The starting design was a 123-residue nanobody (VHH) directed at a DUF192 domain-containing protein from Candidatus Atribacteria bacterium RBG_16_35_8.

Target sequence: MNLIEKTSKELIAAEVIEANTFFDKLFGLITRRRLRDREGFLIENCNGIHTFWMRYSIDVVFLDKKNQVLAIYYGIKPFRATPFIKNAFFVLEFNSGTIEKTSLMPGDLISFES

Starting nanobody: EVQLVESGGGVVQPGRSLRLSCAASGFKIRRRSMHWVRQAPGKGLEWIGNIWRGGKTNYNPSLKSLVTISRDDSTNTLYLQMNSLRAEDTAIYYCARAIAVFLEGGREDLEYWGKGTLVTVSS

Residues are numbered sequentially along each chain, without an antibody numbering scheme. All structures and binding outcomes here were predicted by computer, not measured.

The binder's CDR3 lay along a target strand, with its I99, V101 and L103 making backbone hydrogen bonds to target Y74, I72 and L70, respectively. Between them, binder A100 and F102 rested on target Y73. In CDR1, R32 formed a salt bridge with target E100, and R31 hydrogen-bonded to the target backbone at E100 and T102. In CDR2, R53 leaned on target M105. This design was the first reference, meaning the best design so far, on which each trial was built and against which it was judged.

In trial 1, F27R+V101W was computed to be unfavorable. Binder F27, in CDR1, had only grazed target E100, whereas V101 had nestled among target I72, Y74 and P106. Tryptophan may have been too bulky for that space, but the variant could not be placed reliably, and neither change was tested alone.

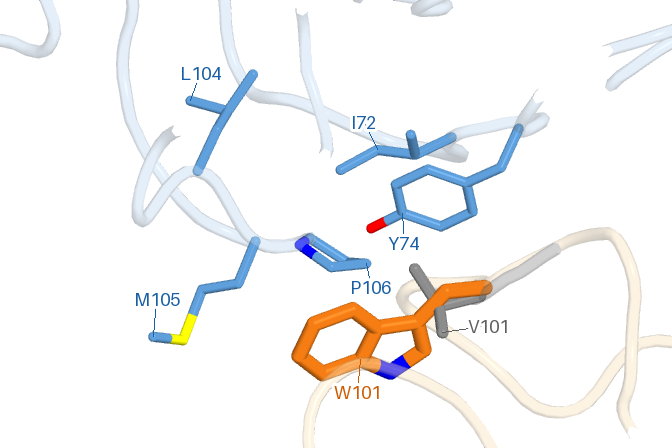
V101W beside target I72, Y74 and P106, with the old side chain in gray, the new one in orange and target residues in blue. The close-ups each come from a single predicted structure, whose polar contacts are dashed; the description keeps to bonds found in a majority of the models.

Trial 2 made R53K+I99F, and the modelled interface improved. Binder K53 kept the contact with target M105, added S103, and hydrogen-bonded to the target backbone at I99, T102 and L104. A target helix ends there, and the carbonyls exposed at such an end suit lysine's compact charged tip. Binder F99 kept its backbone bond and added packing on target Y73, Y74 and I76, a natural setting for an aromatic ring. Either change could have outweighed the loss of binder R31's bond to target T102, and both entered the reference.

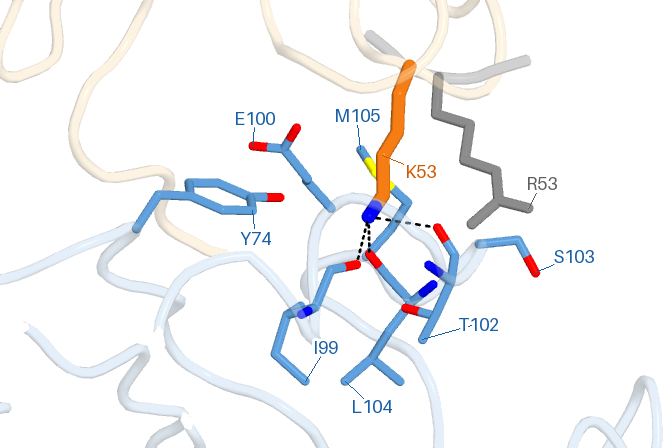
R53K near target I99, T102, S103, L104 and M105, with the old binder laid onto the new pose.

With A100L in trial 3, the modelled interface deteriorated sharply. The binder's small alanine had sat against target Y73, in the middle of the paired stretch of CDR3. No dependable pose emerged for leucine, so the contacts left the cause open.

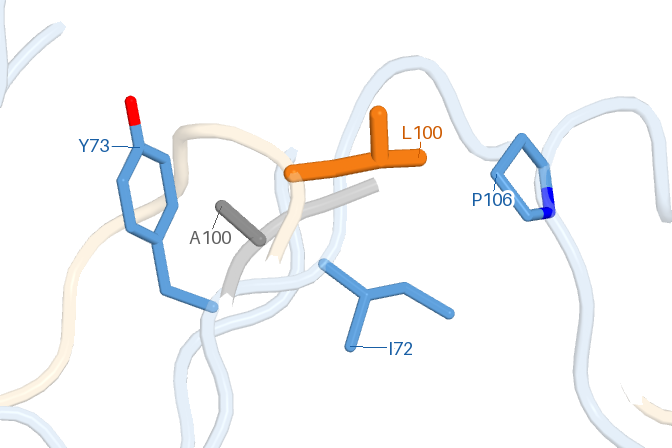
A100L laid onto the earlier design's pose, beside target I72, Y73 and P106.

K53I+V101L, in trial 4, was computed to be strongly unfavorable. Isoleucine's side chain could not supply the hydrogen bonds that binder K53 had donated, and leucine might have fitted less neatly than valine among target I72, Y74 and P106. Both explanations were inferences, since the variant's placement was uncertain.

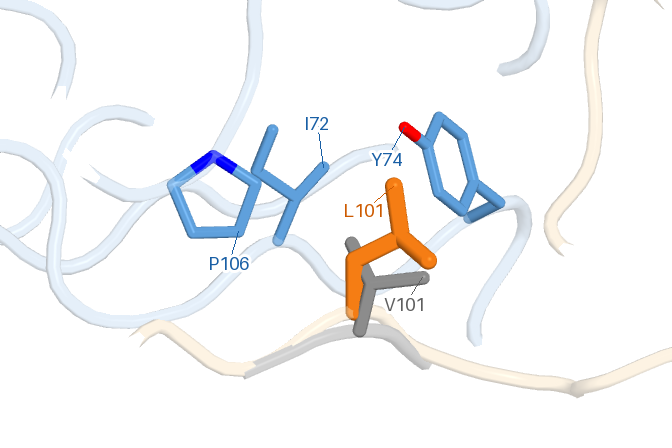
V101L with target I72, Y74 and P106.

Trial 5 tested L103K, and the modelled interface deteriorated greatly. Binder L103 had bonded to the backbone of target L70 and packed against L70 and P106. A charged side chain may have been poorly suited to these nonpolar neighbors, although there was no trustworthy pose to show it.

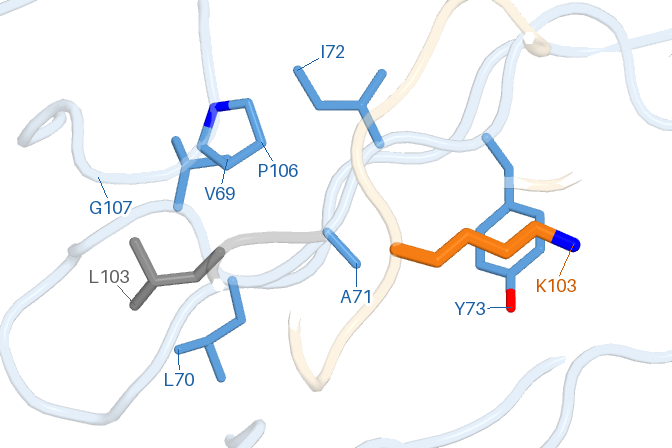
L103K laid onto the earlier design's pose, near target L70, P106 and G107.

In trial 6, A100V was computed to be highly unfavorable. Valine branches right beside the backbone and may have crowded the spot where binder A100 had met target Y73. The prediction did not settle on an arrangement that could confirm this.

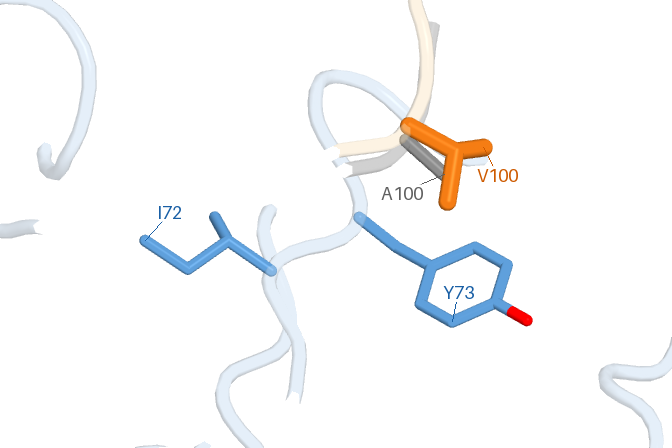
A100V next to target I72 and Y73.

Trial 7 combined R32K+A100W, and the modelled interface deteriorated severely. Binder R32 had lain against target Y74 while pairing with target E100. Lysine retained the charge but lacked arginine's flat, multiply bonding head, and tryptophan added much bulk near target Y73. With no reliable pose and two changes at once, the cause could not be assigned. The reference remained the design from trial 2.

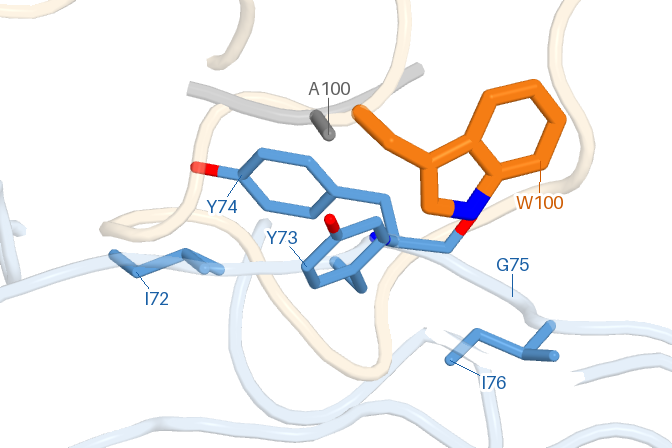
A100W laid onto the earlier design's pose, along target I72, Y73, Y74 and I76.

G54N, the sole change in trial 8, was computed to be favorable and was carried forward. This CDR2 position only brushed target M105, both before and after, so the contacts did not explain the gain. Replacing a flexible glycine may have steadied the loop carrying binder K53.

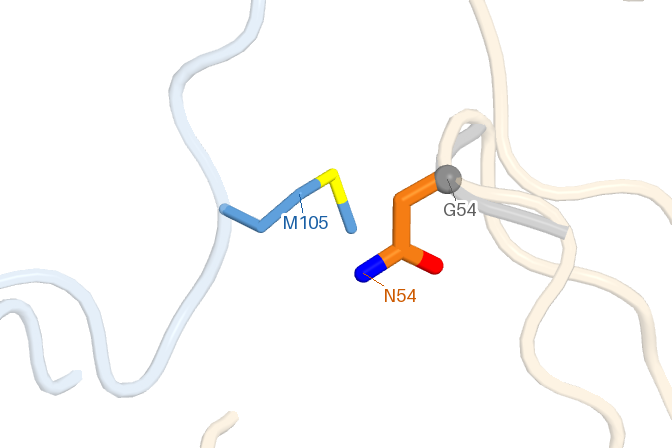
G54N beside target M105.

Trial 9 introduced G105P, and the modelled interface improved, giving a new reference. Neither residue at this CDR3 position made lasting contact with the target, and binder F99 even lost its packing on target I76. Proline restricts the backbone, so it may have helped indirectly by holding the loop in a suitable shape.

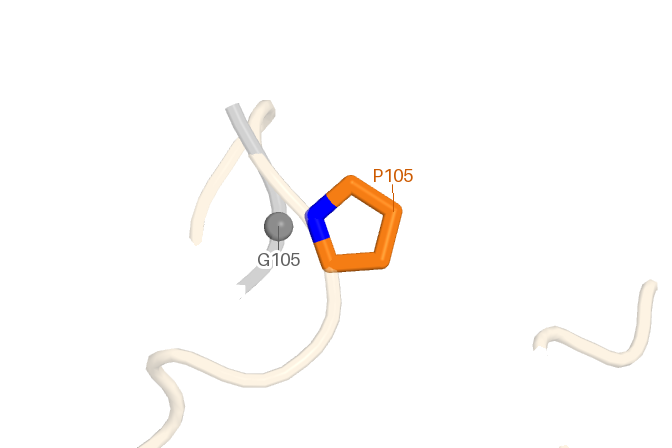
G105P in the binder, with no target residue close enough to be drawn.

After R31H+L103P in trial 10, the modelled interface was essentially unchanged in quality, and the reference stayed. Binder H31 packed on target E100, which R31 had by then only skimmed, and binder N54 settled against target M105. Binder P103 still met target P106 but lost both the packing and the backbone bond with target L70, consistent with proline having no amide hydrogen to donate. Gains and losses may have cancelled.

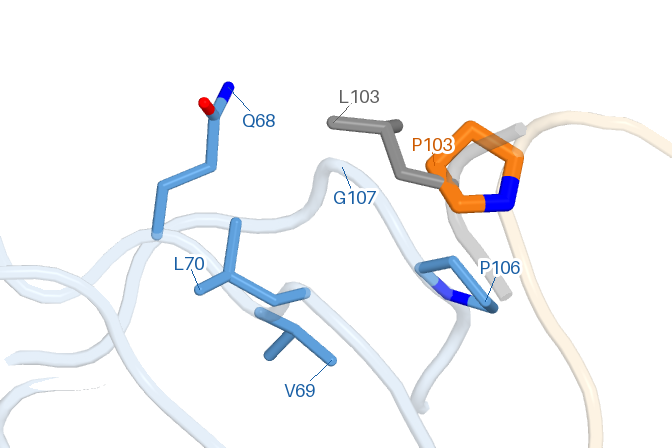
L103P near target L70, P106 and G107.

In trial 11, R30S+A100L was computed to be favorable, and both changes were kept. Binder position 30, in CDR1, had no persistent contact in either form. Binder L100 reached past target Y73 to P83, while binder F102 moved from target Y73 to I85 and binder N54 gained target M105. Binder L103 let go of target L70, backbone bond included.

The same leucine had been strongly unfavorable in trial 3, but it was now accompanied by S30, N54 and P105. One or more of these may have allowed CDR3 to spread over a wider nonpolar patch. The effect of a change can depend on the rest of the binder, so one rejection need not rule it out.

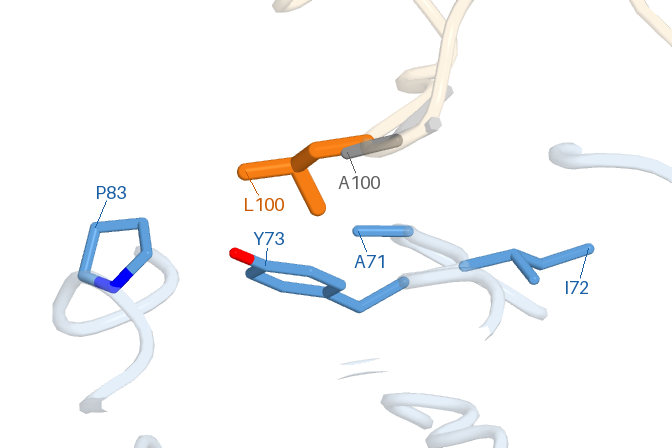
A100L with target A71, Y73 and P83.

The change in trial 12 was L100M, with which the modelled interface deteriorated. Methionine touched target Y73 but not P83, and binder F102 slipped back from target I85 to Y73. This single change supported the idea that leucine's branched end helped maintain the wider packing.

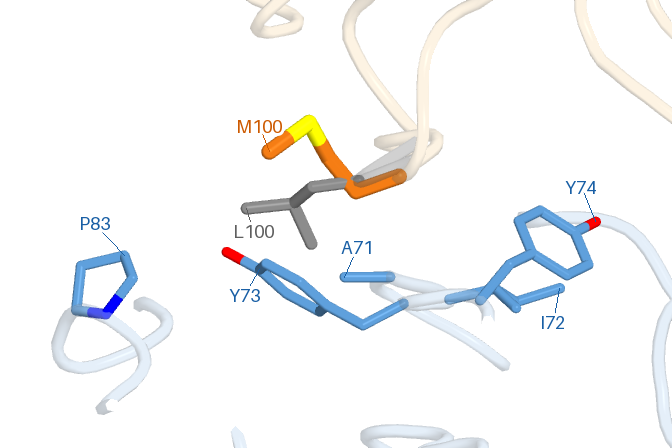
L100M with target A71, Y73 and P83.

N54P+F99A, in trial 13, was computed to be very unfavorable. Binder P54 lost target M105, and A99 kept its backbone bond but no longer covered target Y73. Nearby, binder K53 lost its bonds to target T102 and L104, and binder V101 its packing on target I72. Proline may have distorted CDR2 while the missing ring loosened CDR3. Renewed pairing of binder L103 with target L70 did not compensate.

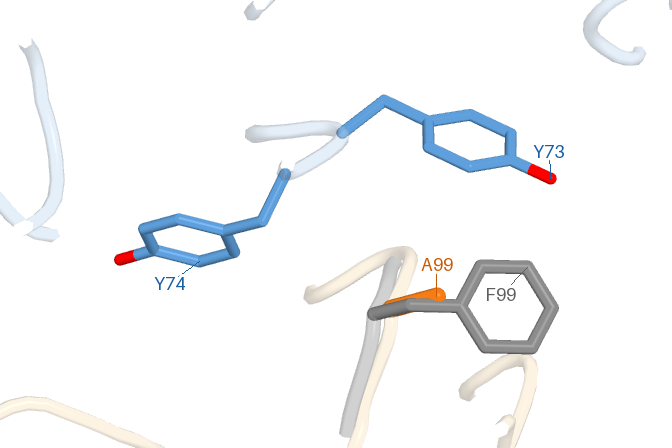
F99A beside target Y73 and Y74.

Trial 14 made R31H+L103Y, and the modelled interface deteriorated markedly. Binder H31 packed on target E100, as R31 did in the reference. Binder Y103 retained target P106 and G107 and regained both packing and a backbone bond with target L70. The contacts therefore did not account for the result, a reminder that added contacts need not mean stronger predicted binding.

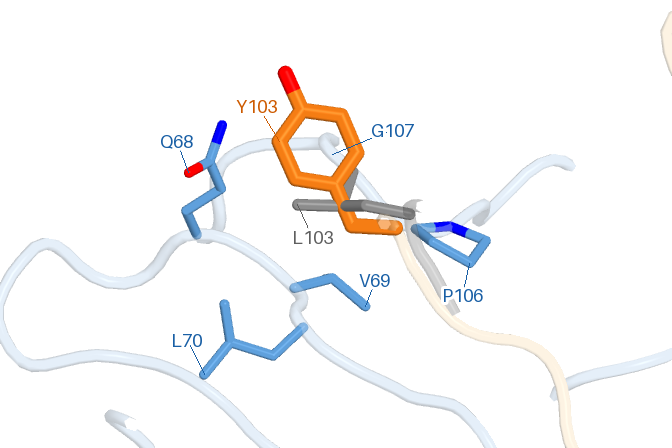
L103Y near target L70, P106 and G107.

In trial 15, K53S+F99M was computed to be strongly unfavorable. The short S53 made none of lysine's bonds to the target backbone and scarcely reached target M105. Binder M99 preserved the packing on target Y73 and the backbone bond to Y74. Loss of the lysine was thus the likelier cause, though the two changes were not separated.

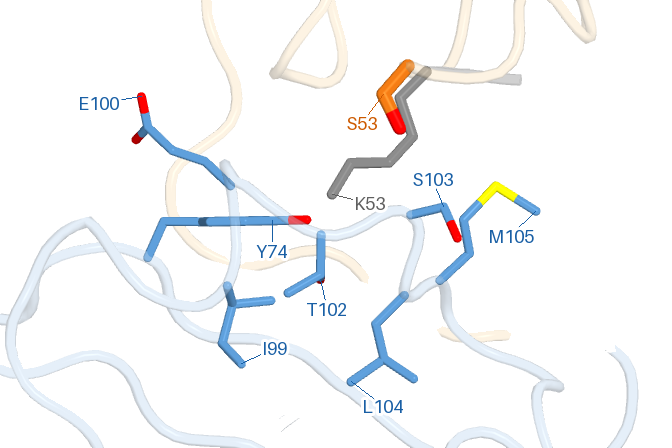
K53S with target I99, T102, S103, L104 and M105.

With L103P+G106A in trial 16, the modelled interface improved, and the pair joined the reference. Binder P103 stayed on target P106 while giving up G107, and binder A106, like the glycine before it, made no sustained contact. Binder K53 gained a hydrogen bond to target Y74. Both changes reduce backbone freedom, so a stiffer CDR3 was a plausible explanation, but neither could be credited alone.

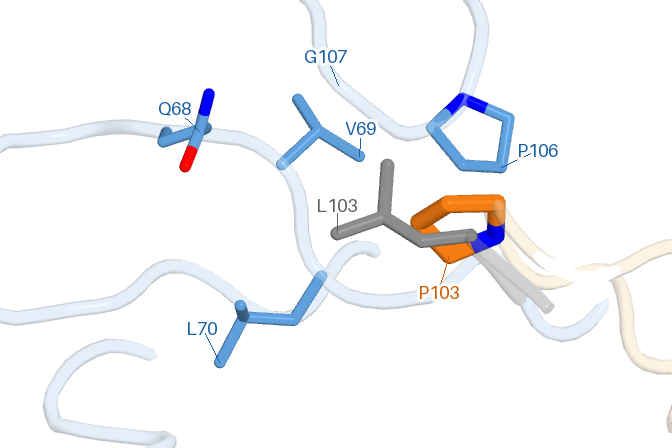
L103P beside target L70, P106 and G107.

Trial 17 tested F99L+L100A, which was computed to be highly unfavorable. Both smaller side chains still met target Y73, but the reach to target P83 was gone. Binder K53 also lost its bond to target Y74, and binder N54 and V101 lost their packing on target M105 and I72, respectively. Trimming the center of CDR3 appeared to have unsettled CDR2 as well.

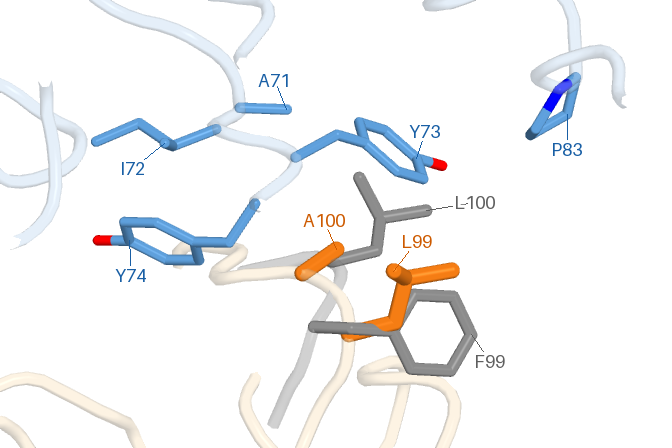
F99L+L100A with target I72, Y73, Y74 and P83.

The best design overall was that of trial 16, carrying R30S+R53K+G54N+I99F+A100L+L103P+G105P+G106A. Its modelled interface was greatly improved over the start and was predicted with confidence.

Final nanobody: EVQLVESGGGVVQPGRSLRLSCAASGFKISRRSMHWVRQAPGKGLEWIGNIWKNGKTNYNPSLKSLVTISRDDSTNTLYLQMNSLRAEDTAIYYCARAFLVFPEPAREDLEYWGKGTLVTVSS

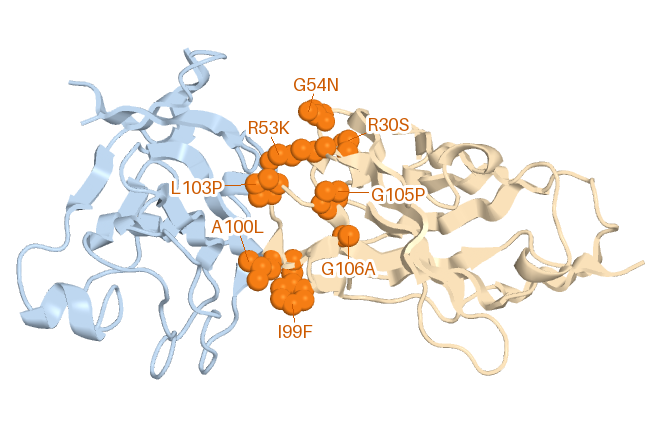
The whole final complex, with the target in pale blue, the binder in pale orange and side chains that differ from the start as orange spheres.

Against this target, the predictions favored a CDR3 that paired its backbone with target Y74 and I72 through binder positions 99 and 101 and covered the surrounding surface with nonpolar side chains. That meant an aromatic F99 on target Y73, a compact V101 among target I72, Y74 and P106, and F102 on target A71 and I85. In the later designs it also meant a leucine at binder position 100 reaching target P83. Two positive residues supplied the polar contacts: binder K53, bonding to the backbone at the end of the target helix, and binder R32, pairing with target E100. Beside them, binder W52 and N54 covered target M105.

The predictions also favored designs with less flexible residues in place of the binder's glycines at 54, 105 and 106, and they accepted proline at 103, where the backbone bond to target L70 was dispensable. They disfavored lysine at binder position 103 and valine or methionine at 100 in the designs where these were tried. On the less certain evidence of paired changes, they also argued against replacing binder K53, shrinking F99, enlarging V101, or placing proline at 54, tryptophan at 100 or tyrosine at 103.